# Side-chain chemistry at a nanobody interface with a DUF2470 protein

Target, a DUF2470 domain-containing protein from Euzebya: MGDGRAPAGTLPPMSDYQRAVDHMNADHADALVDIVRHVTGMHVTGVTITSMDDRGFDVEIVDDDTTGTARIPFPDGPIDPSAVRQVMVDMTRRARDEA

Starting nanobody (VHH): EVQLVESGGGLVQPGGSLRLSCAASGRTDSIPNMAWFRQAPGQEREFVAGIDVEYGMYLYADSVRGRFTNSRDNSKNTLYLQMNSLRAEDTAVYYCAAGETRSNKRLFSASQFSYWGQGTLVTVSS

Predicted structure:
């Protein structure tokens, strides 16, 4: 048995939460704005995810000459990394349908 | 009904520090949003810093980011504003505000707050 390294044959992992963070920030900035506006009721103009875990995600937010941070919970409690994509899609759809 | 009382204002030299406090009393059990605004003579009130405890929000106007730190002691319903590296343009009456988050308008606009303190004067002068 080695020194605690991952078994041979596995890809070097990037956390599935971190992969989701990178993807949402790179490709879905407008969806993040819609989600944060819907969840918080506040008019933000820019959103970047800074971290994510099984219960939600932290964001940096921007509105004109104001900058800050917030924590956005997943609506139905903890999720595993494989569920993140569908949960984010559902949150985006809800935000846009209920806007 | 909520009452807000600000304290900690005073005269300070440029580069100095002050810590403002805002004590909330009354029906405070459902107030997720508290904020500091300021008003210089001849100007409208402008947002300085805000906290929403429901979403762990901490927001700052760009003019004070990095110099001011907003915090809230929920057990005492007290909002604090630590102001460092003060400048002459920070001279203003500072108002504490409290209310519910109800609008998808601008973040922490003055119109979204139902309760206001009487203000505390901060003067930054040589």
């Amino acid at each position: 048995m080695g020194d605690g390294r991952a078994p041979a044959g596995t890809l070097p992992p990037m956390s599935d939460y971190q992969r989701a963070v990178d993807h949402m920030n790179a490709d879905h900035a407008d969806a993040l704005v819609d989600i944060v506006r819907h969840v918080t009721g506040m008019h933000v103009t820019g959103v970047t995810i800074t971290s994510m875990d099984d219960r939600g995600f932290d964001v940096e937010i921007v509105d004109d000459d104001t900058t800050g941070t917030a924590r956005i919970p997943f609506p139905d409690g903890p999720i595993d990394p494989s569920a993140v994509r569908q949960v984010m899609v559902d949150m985006t759809r809800r935000a846009r349908d209920e806007a | 009904e909520v009452q807000l009382v600000e304290s900690g204002g005073g005269l300070v030299q440029p580069g100095g520090s002050l810590r403002l406090s805002c004590a909330a009393s009354g029906r405070t059990d459902s107030i997720p949003n508290m904020a500091w605004f300021r008003q210089a003579p001849g100007q409208e009130r402008e947002f300085v810093a805000g906290i929403d405890v429901e979403y762990g929000m901490y927001l700052y106007a760009d003019s004070v980011r990095g110099r001011f730190t907003n915090s809230r002691d929920n057990s005492k319903n007290t909002l604090y504003l630590q102001m460092n590296s003060l400048r002459a343009e920070d001279t203003a009456v500072y108002y504490c505000a409290a209310g519910e988050t109800r609008s998808n308008k601008r973040l922490f606009s003055a119109s979204q707050f139902s309760y206001w303190g009487q203000g505390t004067l901060v003067t930054v002068s040589s």

The site comprised the target's helical V39 and T40, strand residues G41, M42, I61, T66–R71 and P73, and an acidic loop, D63–D65. Nanobody Y55, Y58 and Y60 formed backbone hydrogen bonds with target R71, T69 and T67, respectively, while CDR3 lay against target M42. Numbering is sequential along each chain rather than by an antibody scheme.

Every structure and binding outcome here was computed, not measured. Each design was made from, and compared with, the highest-ranked sequence so far, called the working design.

## The strand edge and the surface around target M42

The first design combined Y58L and N104T. Nanobody Y58 paired with target T69 through its backbone, and N104 grazed target G41. The ranking was essentially unchanged. L58 kept the hydrogen bond, which requires no particular side chain, and T104 only brushed target G41 and H43.

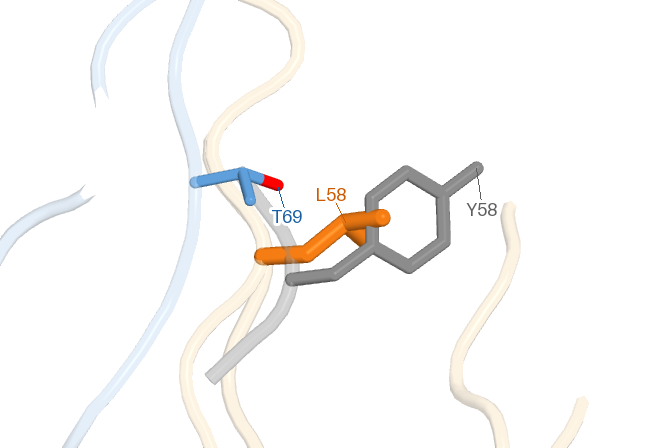
Y58L beside target T69, with the old side chain in gray, the new one in orange and target residues in blue. These views use one predicted model apiece and draw its polar contacts as dashes; the text follows the consensus of the predictions, so the two can differ.

M57I and L107M altered a methionine resting on target T40 and A70 and a leucine resting on target M42. This design scored level with the start. Both replacements kept those contacts, and I57 also reached M42, suggesting that these positions tolerated an exchange of nonpolar shapes.

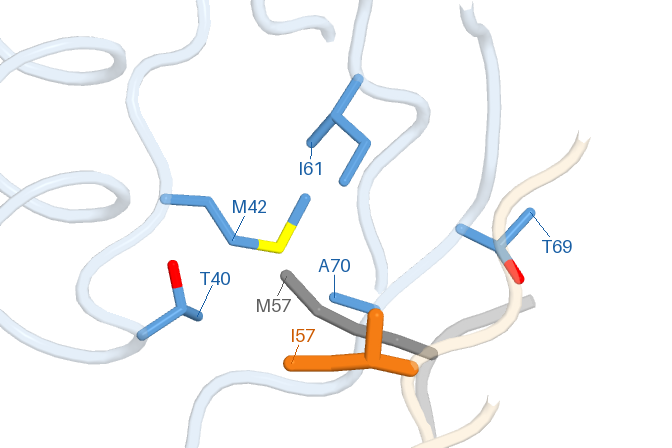
M57I among target T40, M42, I61, T69 and A70.

K105E reversed the charge of a CDR3 residue that only skimmed target G41. Predicted binding held steady. The glutamate stayed peripheral, near target G41 and H43, where its charge probably mattered little.

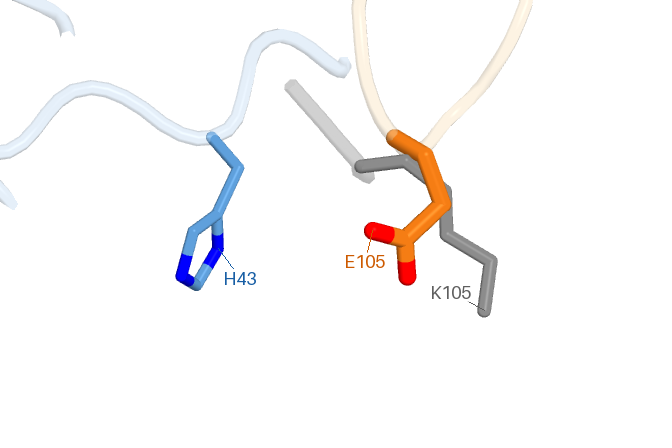
K105E near target H43.

D52P and Y55A were introduced together. Nanobody D52 had no consistent partner, whereas Y55 lay against target V39, T40 and P73 and hydrogen-bonded to the backbones of V39 and R71. The design ranked worse. P52 met target M42, but A55 lost its hold on the target, and nanobody L59 and D62 parted from target I61 and D65, respectively. Removing the large ring was a plausible cause, although the proline may also have disturbed CDR2.

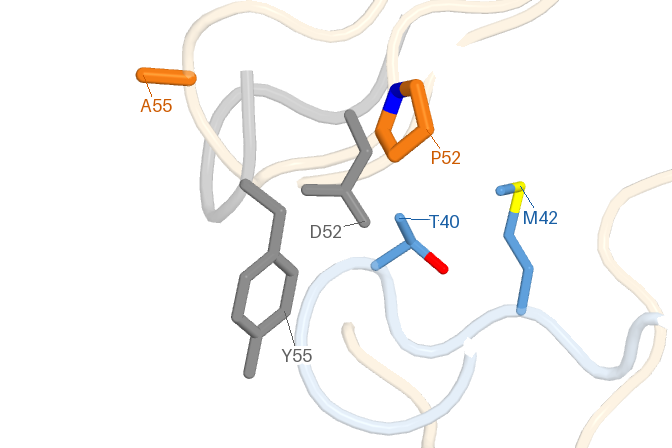
Y55A and D52P with target T40 and M42, the old binder superposed on the new pose.

Y58I and L107F revisited the residues facing target T69 and M42. Neither a gain nor a loss was predicted. The backbone bond to T69 survived and F107 still touched M42, so the added bulk apparently offered nothing new. The starting sequence remained the working design.

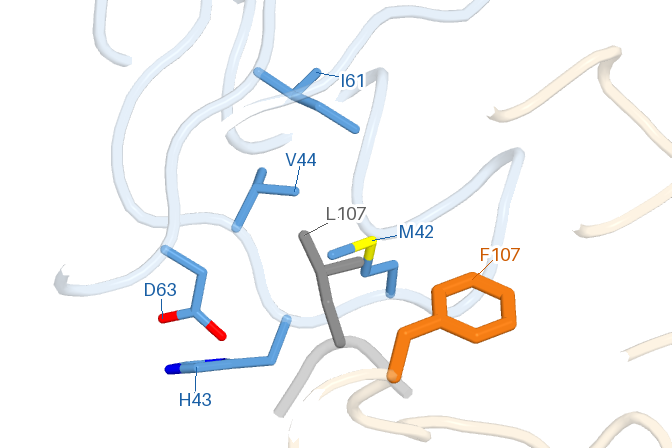
L107F beside target M42, H43, V44, I61 and D63.

## The acidic loop and its hydrophobic neighbours

F108K replaced a CDR3 phenylalanine that leaned on target M42. The substitution was predicted to strengthen binding and entered the working design. K108 formed salt bridges with target D63, D64 and D65, hydrogen-bonded to the D63 backbone and lay along T66; nanobody M57 also reached target I61. A long, positively charged side chain evidently complemented the clustered aspartates as an uncharged ring could not.

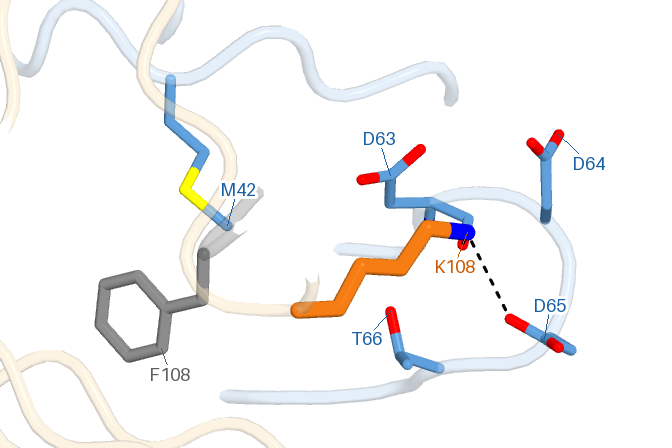
F108K with target M42, D63, D64, D65 and T66.

M57N changed a side chain now nestled among target T40, M42, I61 and A70. The design scored far below the working design, and the nanobody could no longer be placed reliably. With no trustworthy contacts to inspect, the likely explanation was that a short polar amide suited this largely nonpolar patch much less than methionine or isoleucine.

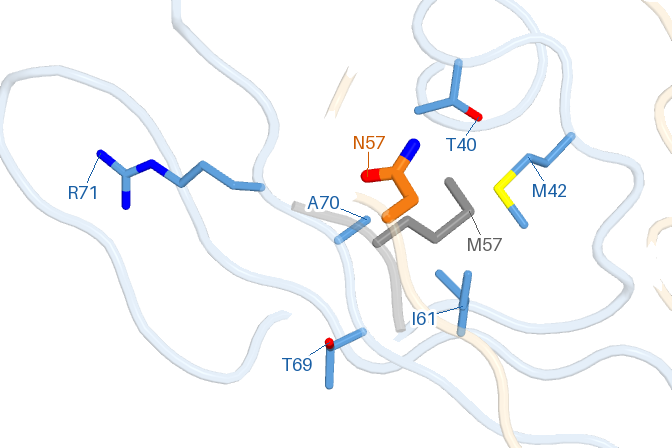
M57N with target T40, M42, I61, T69, A70 and R71.

The next design carried L59Q and R102I. Nanobody L59 touched target M42 and I61, while R102 made no lasting contact. The ranking hardly moved, and neither substitution was kept. Q59 still met I61, perhaps through its methylene groups, and I102 grazed target G41. Nanobody K108 lost its bonds to target D63 without an evident net cost.

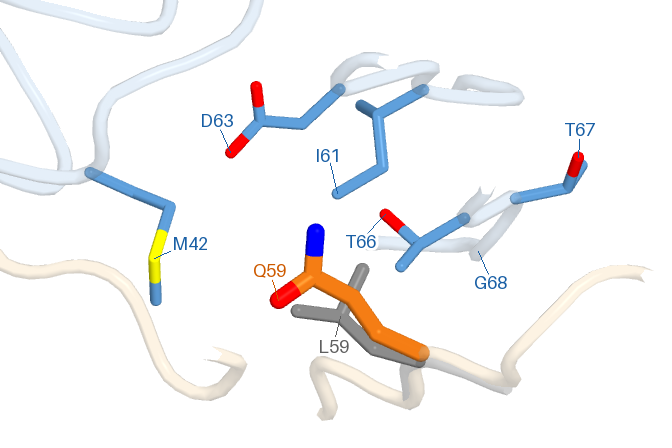
L59Q beside target M42, I61, D63 and T66–G68.

## CDR3 and CDR2 around target V39–H43

N104G was paired with K105E. In the working design, N104 brushed target G41 and H43, while K105 hydrogen-bonded to the backbones of target T40 and G41 and touched M42. The modelled interface improved, and both substitutions were carried forward. G104 made a backbone hydrogen bond with T40, and E105 lay against H43 and bonded to its backbone, despite sitting near the like-charged target D63. Glycine's flexibility may have let the loop settle differently. However, K105E had been neutral only in a different background, so neither substitution could be credited alone.

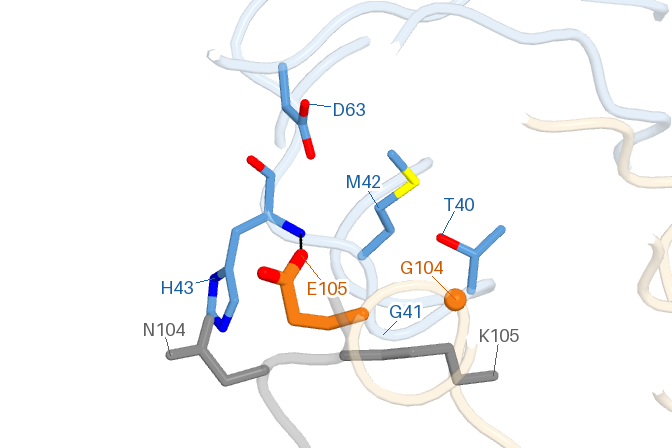
K105E and N104G with target T40–H43 and D63.

Y58Q and E105D altered the backbone partner of target T69 and the glutamate engaging target H43. The result was a near tie. Q58 preserved the strand pairing, while the shorter D105 traded H43 for target M42 and stayed close to D63, implying that the H43 contact was dispensable.

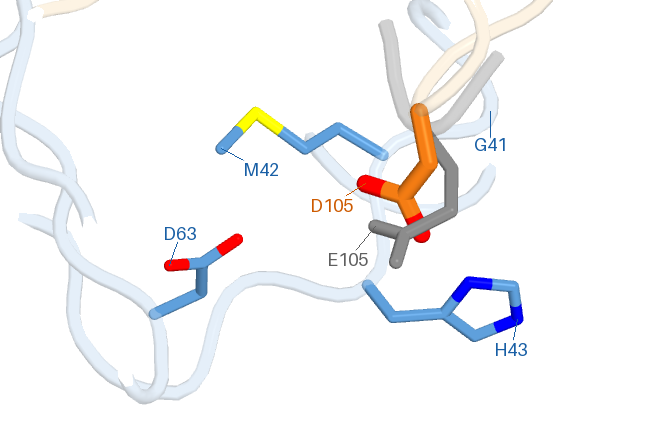
E105D near target G41–H43 and D63.

Y55G and Y58T removed two CDR2 rings, the first lying on target V39 and T40 with its backbone bonded to R71, the second belonging to the partner of T69. A large loss was predicted. T58 kept its backbone bond and added another hydrogen bond to T69, but G55 disengaged, and nanobody G104 and E105 lost their bonds to target T40 and H43. Given the earlier tolerance at position 58, the missing side chain at 55 was the likelier cause.

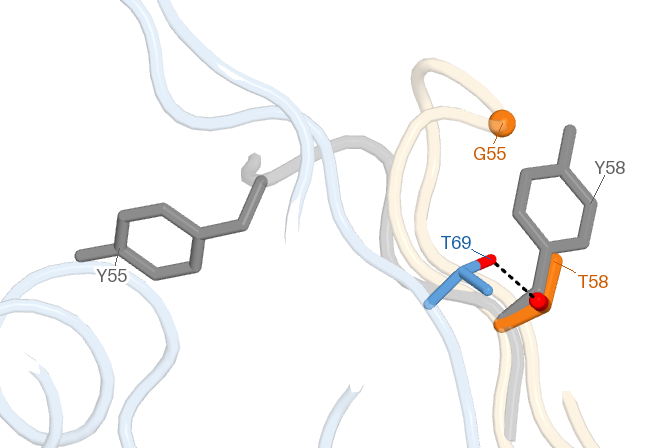
Y55G and Y58T with target T69, the old binder superposed on the new pose.

Y55Q and E105F replaced that same tyrosine at target V39 and T40 and the glutamate at H43. This design ranked alongside the working design, which was retained. Q55 gave up the side-chain contacts but, unlike alanine or glycine, preserved the backbone bond to target R71. F105 merely brushed T40, and nanobody G104 lost its bond there. Holding the backbone against R71 may therefore have mattered more than the ring itself.

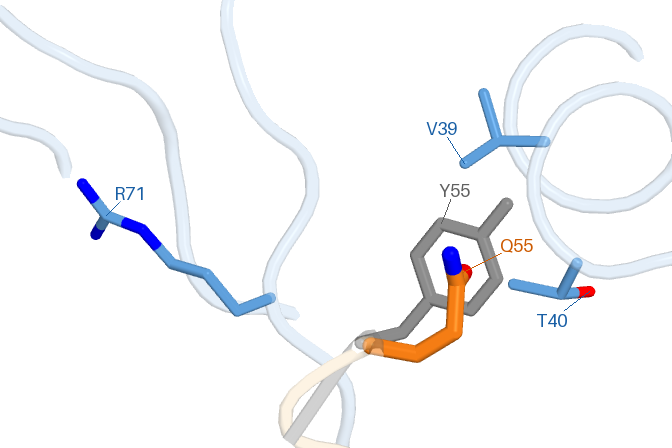
Y55Q beside target V39, T40 and R71.

Y55F removed the hydroxyl from the tyrosine hydrogen-bonded to target V39, and the accompanying G56S added a side chain where glycine skimmed target T69–R71. The pair scored above the working design and was adopted. F55 lay against target V39, T40 and P73 and kept the R71 bond, while S56 remained marginal. Nanobody M57 regained contacts with target M42 and I61 that had lapsed with N104G and K105E, although G104 and E105 lost their bonds to T40 and H43. Closer nonpolar packing may explain the predicted gain, but serine could also have shaped the turn.

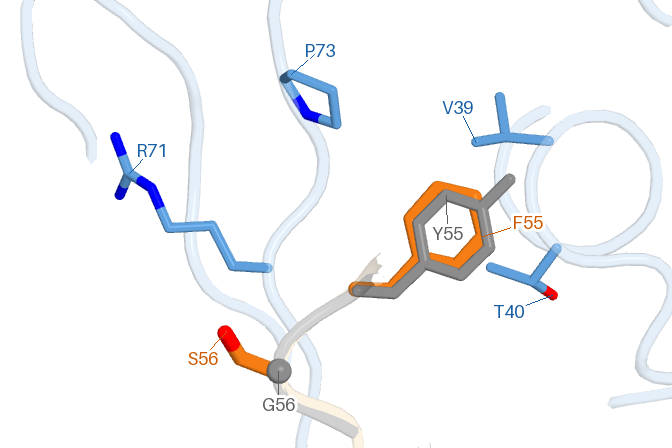
Y55F and G56S with target V39, T40, R71 and P73.

## Contacts from target M42 to T67

K108Y exchanged the lysine that formed salt bridges with target D63 and D65 and touched T66. The substitution was predicted to weaken binding. Y108 turned to target M42, as phenylalanine had, and nanobody D62 lost its hydrogen bond to target T67. New contacts from nanobody R65, T101 and E105 did not compensate, supporting the importance of positive charge at 108.

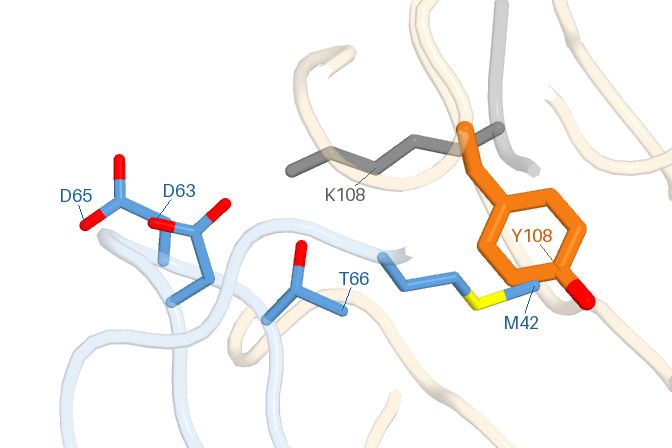
K108Y with target M42, D63, D65 and T66.

L59T and E105F changed the leucine spanning target M42 and I61 and a glutamate that now only grazed G41. The modelled interface deteriorated. T59 touched M42 but not I61, F105 skimmed target T40–M42, and nanobody D62 again lost its hydrogen bond to target T67. Because glutamine had reached I61 and been tolerated, threonine may have been too short, though a contribution from F105 could not be excluded.

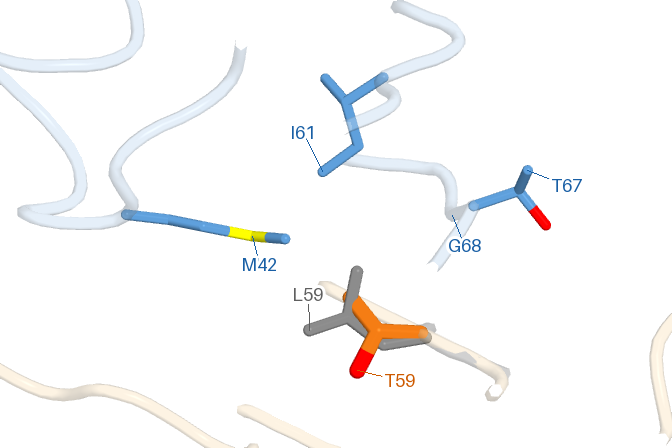
L59T beside target M42, I61, T67 and G68.

M57I and R102S altered the methionine among target T40, M42, I61 and A70 and an arginine without a regular partner. The design ranked on a par with the working design and was not adopted. I57 retained only M42, and S102 stayed unengaged. Nanobody L59 gained target T66 and D62 bonded to the target T67 backbone, possibly offsetting the reduced packing.

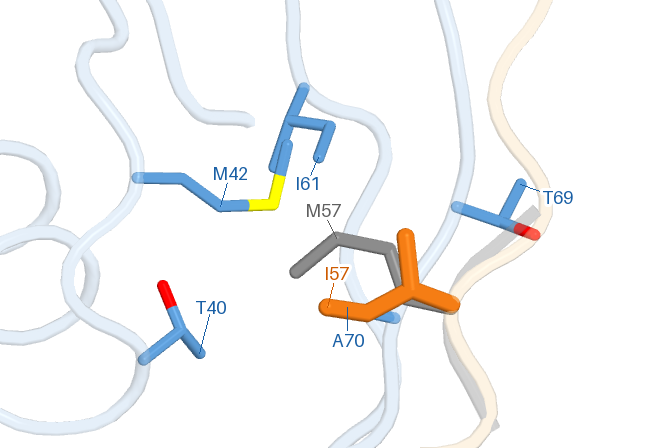
M57I with target T40, M42, I61, T69 and A70.

## What the target asks of a binder

The best design carried Y55F, G56S, N104G, K105E and F108K. It ranked far better than the start, and its interface was predicted with confidence.

Final nanobody: EVQLVESGGGLVQPGGSLRLSCAASGRTDSIPNMAWFRQAPGQEREFVAGIDVEFSMYLYADSVRGRFTNSRDNSKNTLYLQMNSLRAEDTAVYYCAAGETRSGERLKSASQFSYWGQGTLVTVSS

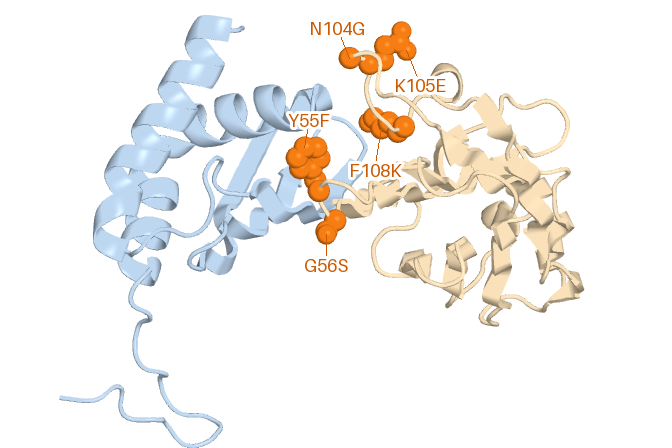
The final complex, with the target in pale blue, the binder in pale orange and side chains differing from the start as orange spheres.

The predictions favored backbone pairing of nanobody positions 55, 58, 60 and 62 with target R71, T69, T67 and D65, supported by framework F47 and R65 against target T66 and T67. Position 55 called for a substantial side chain, with phenylalanine, alongside S56, faring best against target V39, T40 and P73. Position 57 favored methionine or isoleucine at the patch around target M42, and position 59 a side chain long enough to reach I61. The clearest single predicted gain came from lysine at 108, facing the acidic loop.

Nanobody positions 58, 102, 105 and 107 tolerated several residues, and G104 with E105 was favored as a pair, although its new contacts did not persist. The predictions argued against asparagine at 57 and an aromatic ring in place of K108. On the less direct evidence of paired substitutions, they also disfavored alanine or glycine at 55 and threonine at 59.